# Designing a minibinder against a TfoX/Sxy family protein

The target is a TfoX/Sxy family protein.

Target sequence: MAYDEGTAARVRRLLAGQRHVAEKKMMGGLCFMVDNVMCCTISGRGGMLFRVGPEAHAGMLKKPHTSPMEMRGRIMTGFVRVSDEGTRTEAGLRVWVKRALDFVATMPAKPPAKKAAPRTAAPTSTKAKAPPRGRVRTGLRR

Starting minibinder: QDFENFDENNPNILLAILIMFYDDLDKPSPEILEDYGELEDALEAGDVKEAARIAKRLVRRYKAQ

Backbone model:
């Protein structure tokens, strides 16, 4: 058995009020999806990962028992690893699940169905109608 | 219920595959690490069909280990 079933039961209880919860077993771990958004995982190697979002990321990493999620030398912004000690108490686990649910609440009810056509360099087609302010200020009247 | 029957049209599922593969592998092979890089790149580009294709390859390659 890879992931801790006791922790899974605790998370299930904390998520009981959510309408659309799905569990996905992957690689000896367990991922909880809420409203079709990744919420948290229980690692098969111990500890948990919580999706707190990019705005909360830095503040959450100041909390005890946390570390960043790194992949290939890059930090995954918006994801926080929490050791077993950080989720051992019910209060500790409840707080982290709540933080993840707070992020889920900021997401669309379903994921975007597709992406725009790939642009290799500048995907923003200038929602920025960047006015040529420099030209106006350098003596051209507008 | 395992990752073999994942909804390949859902980028949140593909993201979960990427994260859980990385989080739970102890010593990934060079081929697995390459699949991670390609999957991460496809997800960043929003190319869900490519990400799904890579995710399937990653899963098969892992199971062959």

Every structure here is computed rather than measured, so read each effect on binding as a prediction.

## Round 1: E44Q

The E44Q variant's predicted affinity stays about level with that of the starting sequence, our working design. The edit removes a negative charge from binder helix 2 while keeping the side chain's size. Neither version settles into a reliable pose on the target, so we have no contacts to compare, and Glu44 stays.

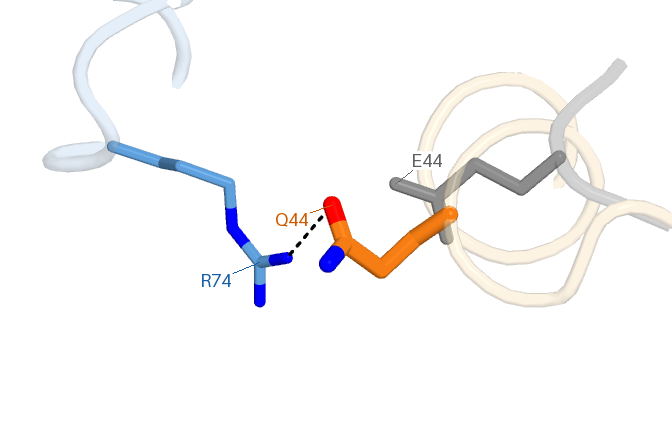
E44Q beside target Arg74, with the old side chain in gray, the new one in orange and target residues in blue. These views use one predicted model apiece and draw its polar contacts as dashes; the description keeps to bonds found in a majority of the models.

## Round 2: A16I

On this prediction, A16I would make binding essentially no different. A methyl group in binder helix 1 becomes a larger, branched hydrocarbon, but the binder's placement remains uncertain. The working design keeps Ala16.

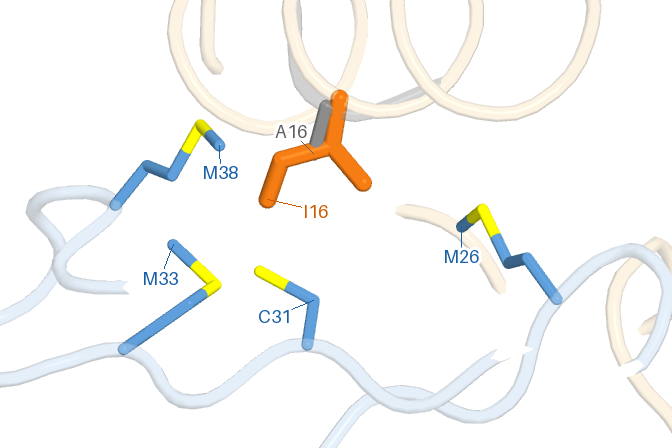
A16I with target Met26, Cys31, Met33 and Met38.

## Round 3: Q1E and N12L

With Q1E and N12L, computed affinity seems lower than the working design's. The binder gains an acid at its N-terminus and trades a helix 1 amide for a similarly sized side chain that cannot hydrogen-bond. There is no trustworthy pose to explain the loss, and we cannot separate the edits. Both are dropped.

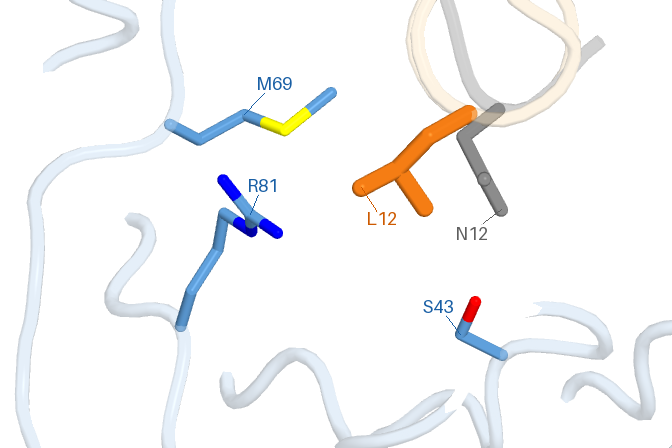
N12L with target Ser43, Met69 and Arg81, the old binder laid onto the new pose.

## Round 4: D2E and G37A

Carrying D2E and G37A, the binder is expected to attach about as firmly as before. This variant does take up a defined pose: its loop residue Glu2 grazes target Lys25 and Met26, and Ala37 in helix 2 rests against target Arg72. Those contacts bring no clear advantage, and neither edit is kept.

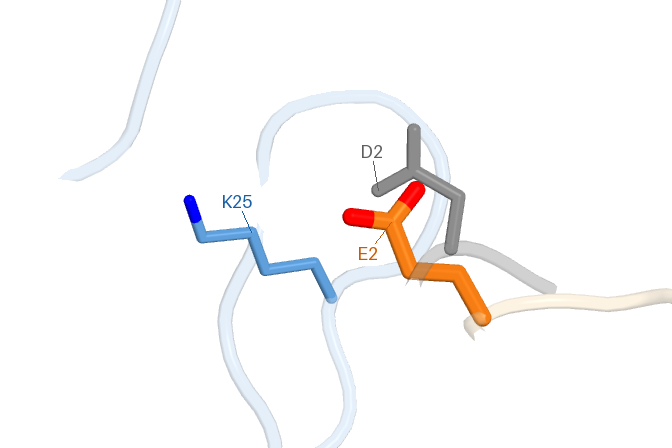
D2E alongside target Lys25.

## Round 5: I19F and L33D

Under I19F and L33D, modelled affinity holds roughly steady. Phe19 in binder helix 1 lies against a hydrophobic patch made of target Met38, Leu49, Met69, Met76 and Phe79. Asp33 in helix 2 meets target Arg72 through packing, a salt bridge and a backbone hydrogen bond. Both pairings make chemical sense, so the contacts do not explain the lack of gain. The working design keeps Ile19 and Leu33.

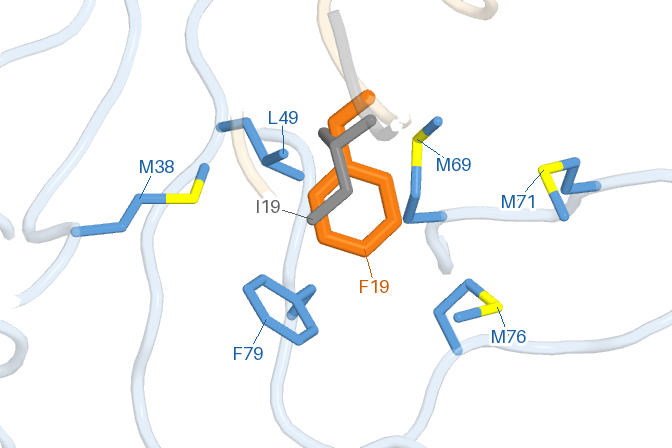
I19F among target Met38, Leu49, Met69, Met71, Met76 and Phe79.

## Round 6: N12Y

N12Y: a worse binder, by prediction. The small amide in binder helix 1 becomes a bulky phenol, and neither form gives a dependable pose. Since this edit comes alone, we can assign the loss to position 12 even without seeing its structural cause. Asn12 stays.

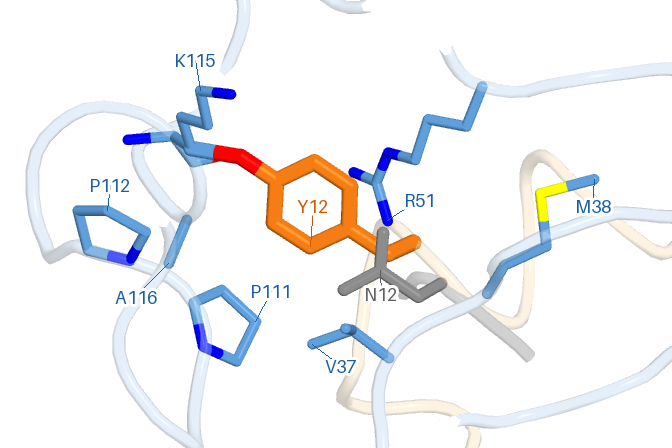
N12Y with nearby target residues, including Val37, Met38, Arg51 and Pro111.

## Round 7: D2E and A16R

With D2E and A16R, predicted affinity sinks below the working design's. The binder's loop acid lengthens, and helix 1 gains a long, charged side chain. Arg16 is the likelier cause, since D2E is tolerated in round 4, but that is an inference across different pairs, with no credible pose to check it against. Neither edit goes forward.

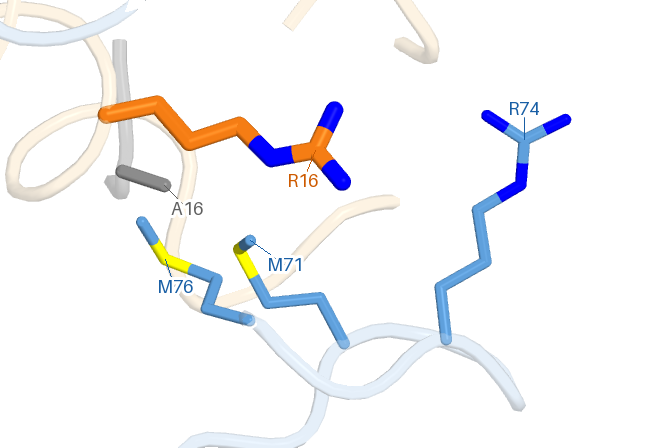
A16R with target Met71, Arg74 and Met76, the old binder superposed on the new pose.

## Round 8: N12W

N12W would, on this prediction, make binding weaker. Again the complex is too uncertain to read. Two aromatic replacements have now each done harm alone, suggesting that binder position 12 needs asparagine's compact shape, its hydrogen-bonding pattern or both. The working design is unchanged.

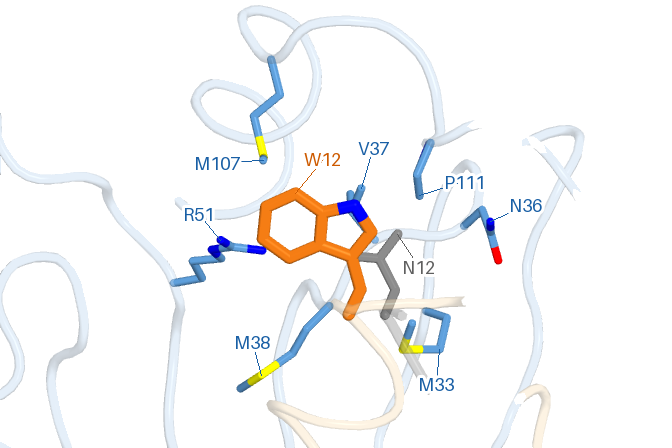
N12W with target residues including Met33, Asn36, Val37, Met38 and Arg51.

## Round 9: I13W and Y62M

The variant with I13W and Y62M seems to have much the same computed affinity as the working design. Binder helix 1 gains a large indole, while helix 3 swaps a ring for a flexible thioether. Docking remains unresolved, and we cannot tell whether the edits are each neutral or cancel out. Both are set aside.

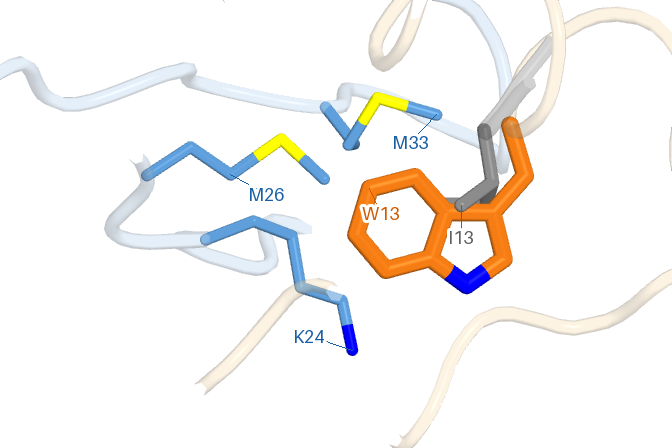
I13W beside target Lys24, Met26 and Met33.

## Round 10: N12S and I19N

Carrying N12S and I19N, the binder is predicted to attach less firmly. Both edits lie in helix 1, one shortening a polar side chain and the other making a hydrophobic one polar. Serine may lack asparagine's reach, or Asn19 may suit the greasy target patch of round 5 poorly. Without a reliable pose, either remains possible, and neither edit is retained.

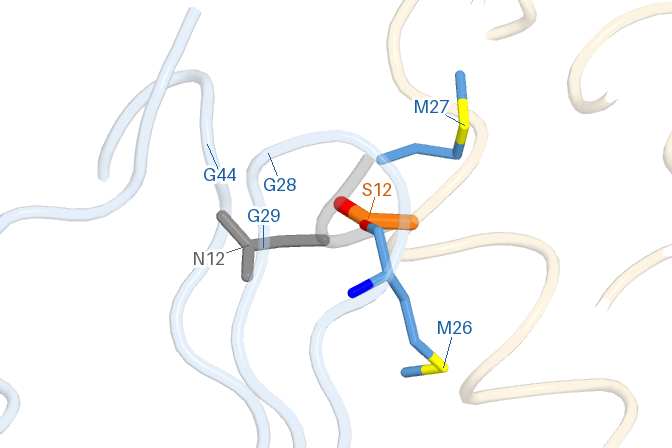
N12S with target Met26, Met27, Gly28, Gly29 and Gly44, the old binder laid onto the new pose.

## Round 11: I19W

Under I19W, modelled affinity goes down. There are no dependable contacts for either version. Phenylalanine is tolerated at this binder position, at least alongside L33D, so the larger indole may exceed the room available. We keep Ile19.

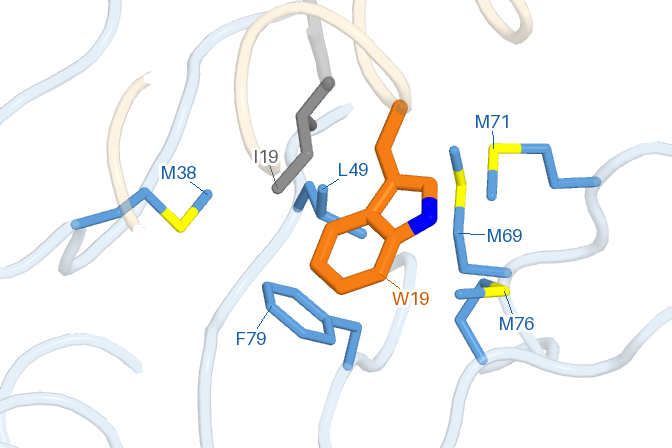
I19W among target Met38, Leu49, Met69, Met71, Met76 and Phe79.

## Round 12: F21Y

F21Y: no real change in predicted binding. The edit adds a hydroxyl to a ring in binder helix 1, and the variant adopts a defined pose with Tyr21 against target Met26 and Met27. Aromatic rings generally sit well against methionine, but this contact yields no evident benefit, and the edit is left behind.

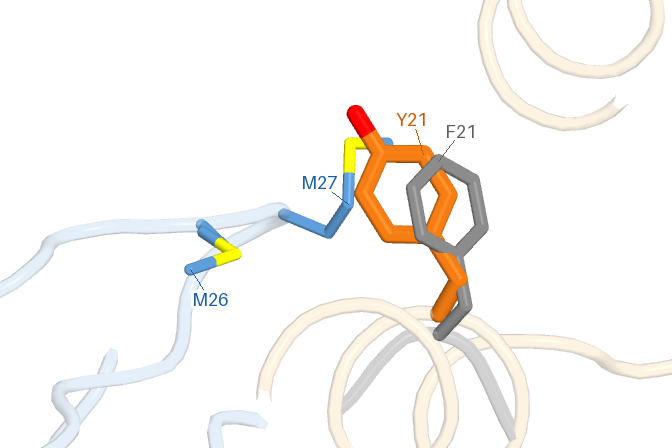
F21Y next to target Met26 and Met27.

## Round 13: Y22H

The Y22H variant's predicted affinity rises above the working design's. Where the Tyr22 binder has no settled placement, His22 in helix 1 nestles against target Met69 and Met71 and hydrogen-bonds to the backbone of Glu70 between them. The smaller imidazole plausibly offers a flat face to the methionines while putting a nitrogen within reach of that backbone. This variant becomes the working design.

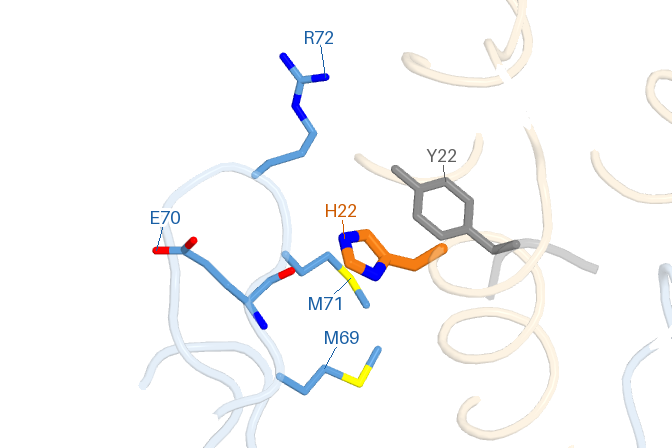
Y22H with target Met69, Glu70, Met71 and Arg72.

## Round 14: N9G and F21A

On this prediction, N9G and F21A together would make binding stronger. Binder position 9, in a loop, makes no persistent target contact before or after, and Ala21 touches target Met27 as Phe21 does. The pose shifts, however, bringing binder Met20 against Met27 too. Binder Asp24 gives up hydrogen bonds to target Ser43 and the Gly44 backbone, and binder Leu25 loses its backbone hydrogen bond to target Arg45.

Removing the ring may let helix 1 seat better, or glycine may relax the preceding loop. We cannot divide the credit, and both edits join the working design.

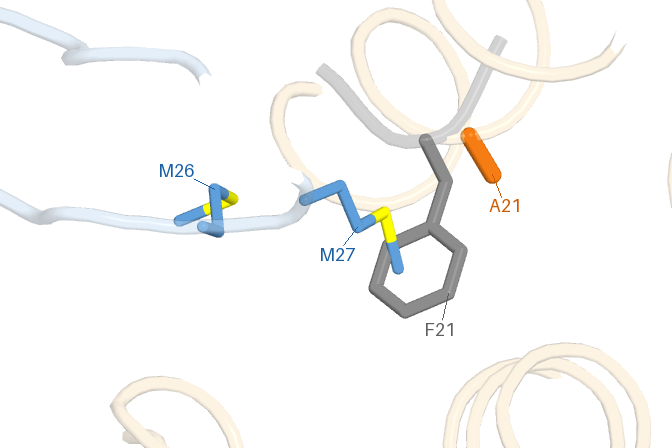
F21A next to target Met26 and Met27.

## Round 15: D2H and E40R

With D2H and E40R, computed affinity appears far higher than the working design's. Binder Asp2 only brushes target Lys25, and His2 has no lasting contact. In helix 2, Glu40's salt bridge with target Arg74 is lost. Arg40 instead lies against Arg74, despite their like charges, and hydrogen-bonds to the backbone of target Met71.

The pose moves again. Binder Asn12 gains packing against target Met38, and binder Leu33 against target Arg72, while binder Ile19 and Tyr36 lose theirs with target Met76 and Arg72, respectively. Arginine's long reach to the backbone may outweigh the repulsion, though a contribution from D2H cannot be excluded. Both edits are carried forward.

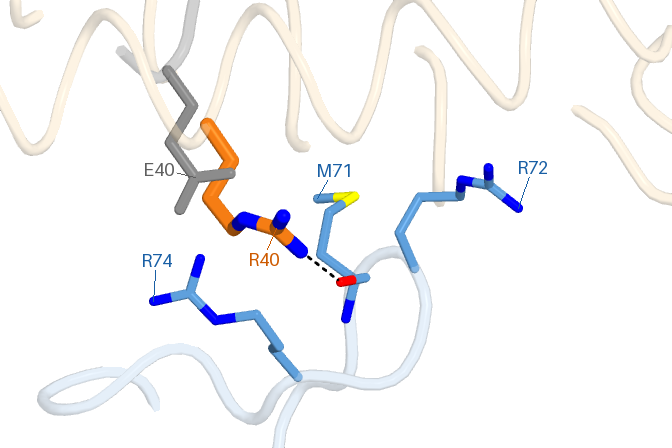
E40R with target Met71, Arg72 and Arg74.

## Round 16: N5Y and N12Y

Carrying N5Y and N12Y, the binder is expected to attach far less firmly. In the working design, loop residue Asn5 has no stable target contact, but Asn12 is closely engaged. It hydrogen-bonds to target Arg51 and the backbones of Asn36 and Met38, and fits against the stretch from Asn36 to Met38. With the tyrosines in place, the defined pose disappears.

A compact amide can donate and accept hydrogen bonds in a geometry that tyrosine, tryptophan, leucine and serine cannot copy. That would fit every loss involving position 12, although N5Y may add to this one. Both edits are discarded.

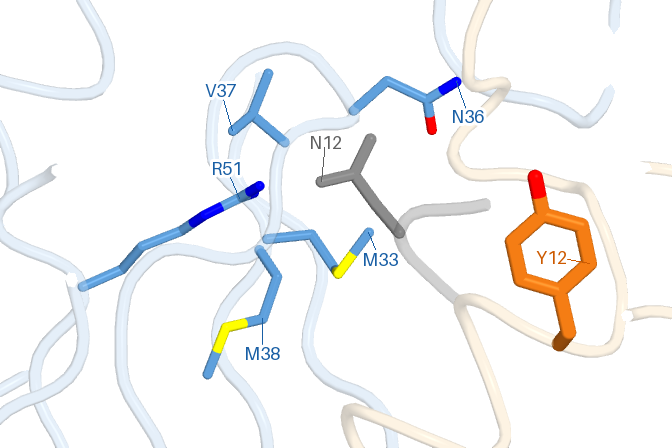
N12Y with target Met33, Asn36, Val37, Met38 and Arg51, the variant laid onto the earlier design's pose.

## Round 17: H22S and D24L

Under H22S and D24L, modelled affinity drops steeply. In binder helix 1, Ser22 still touches target Met71 but lacks histidine's contact with Met69 and its hydrogen bond to the Glu70 backbone. Leu24 retains Asp24's contact with target Met27, adding packing against Ser43 and a backbone hydrogen bond to Arg45.

As the pose shifts, binder Tyr36 regains target Arg72, but binder Asn12 loses its packing with target Val37 and Met38 and its hydrogen bond to the Met38 backbone. Loosening two polar anchors probably outweighs the new contacts, though neither edit is tested alone. The working design stands.

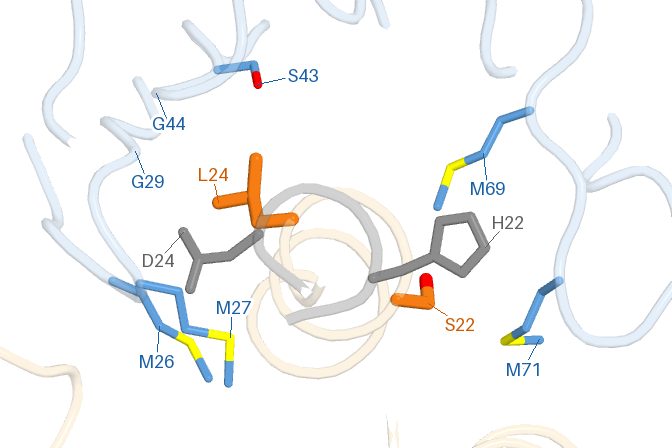
H22S and D24L with target residues including Met27, Ser43, Met69 and Met71.

## What this target wants from a binder

The best design of the series is that of round 15, carrying D2H, N9G, F21A, Y22H and E40R. It has a confidently modelled interface and is predicted to bind far better than the start.

Final minibinder: QHFENFDEGNPNILLAILIMAHDDLDKPSPEILEDYGELRDALEAGDVKEAARIAKRLVRRYKAQ

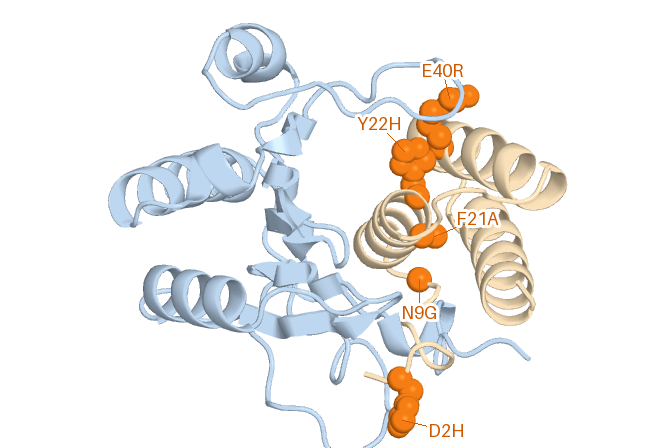
The whole final complex, with the target in pale blue, the binder in pale orange and side chains that differ from the start as orange spheres.

The predictions favor a hydrophobic face on binder helix 1, laid across the target's methionine-rich strands and loops. Binder Leu15 and Ile19 cover target Met38 and Phe79, while binder Ile13, Ala16, Ile17 and Met20 cover the surface around target Met26, Cys31 and Met33. Binder Phe3, Ala21 and Tyr62 gather around target Met27, and a small side chain suffices at position 21.

They also favor polar side chains that reach the target's backbone: binder Asn12 to Asn36 and Met38, His22 to Glu70, and Arg40 to Met71. Single edits support the first two, whereas the case for Arg40 rests on a paired edit. Around these anchors, binder Asp23 forms a salt bridge with target Arg81, and binder Asp41 and Glu44 pair with target Arg74, perhaps offsetting the nearby charge of Arg40.

On the binder, the predictions argue against replacing Asn12 or putting tryptophan at 19. Less directly, they disfavor arginine at 16, asparagine at 19, and serine at 22 combined with leucine at 24. What they favor overall is moderately sized hydrophobic side chains, held in register by a compact amide at 12, an imidazole at 22 and a long hydrogen-bond donor at 40.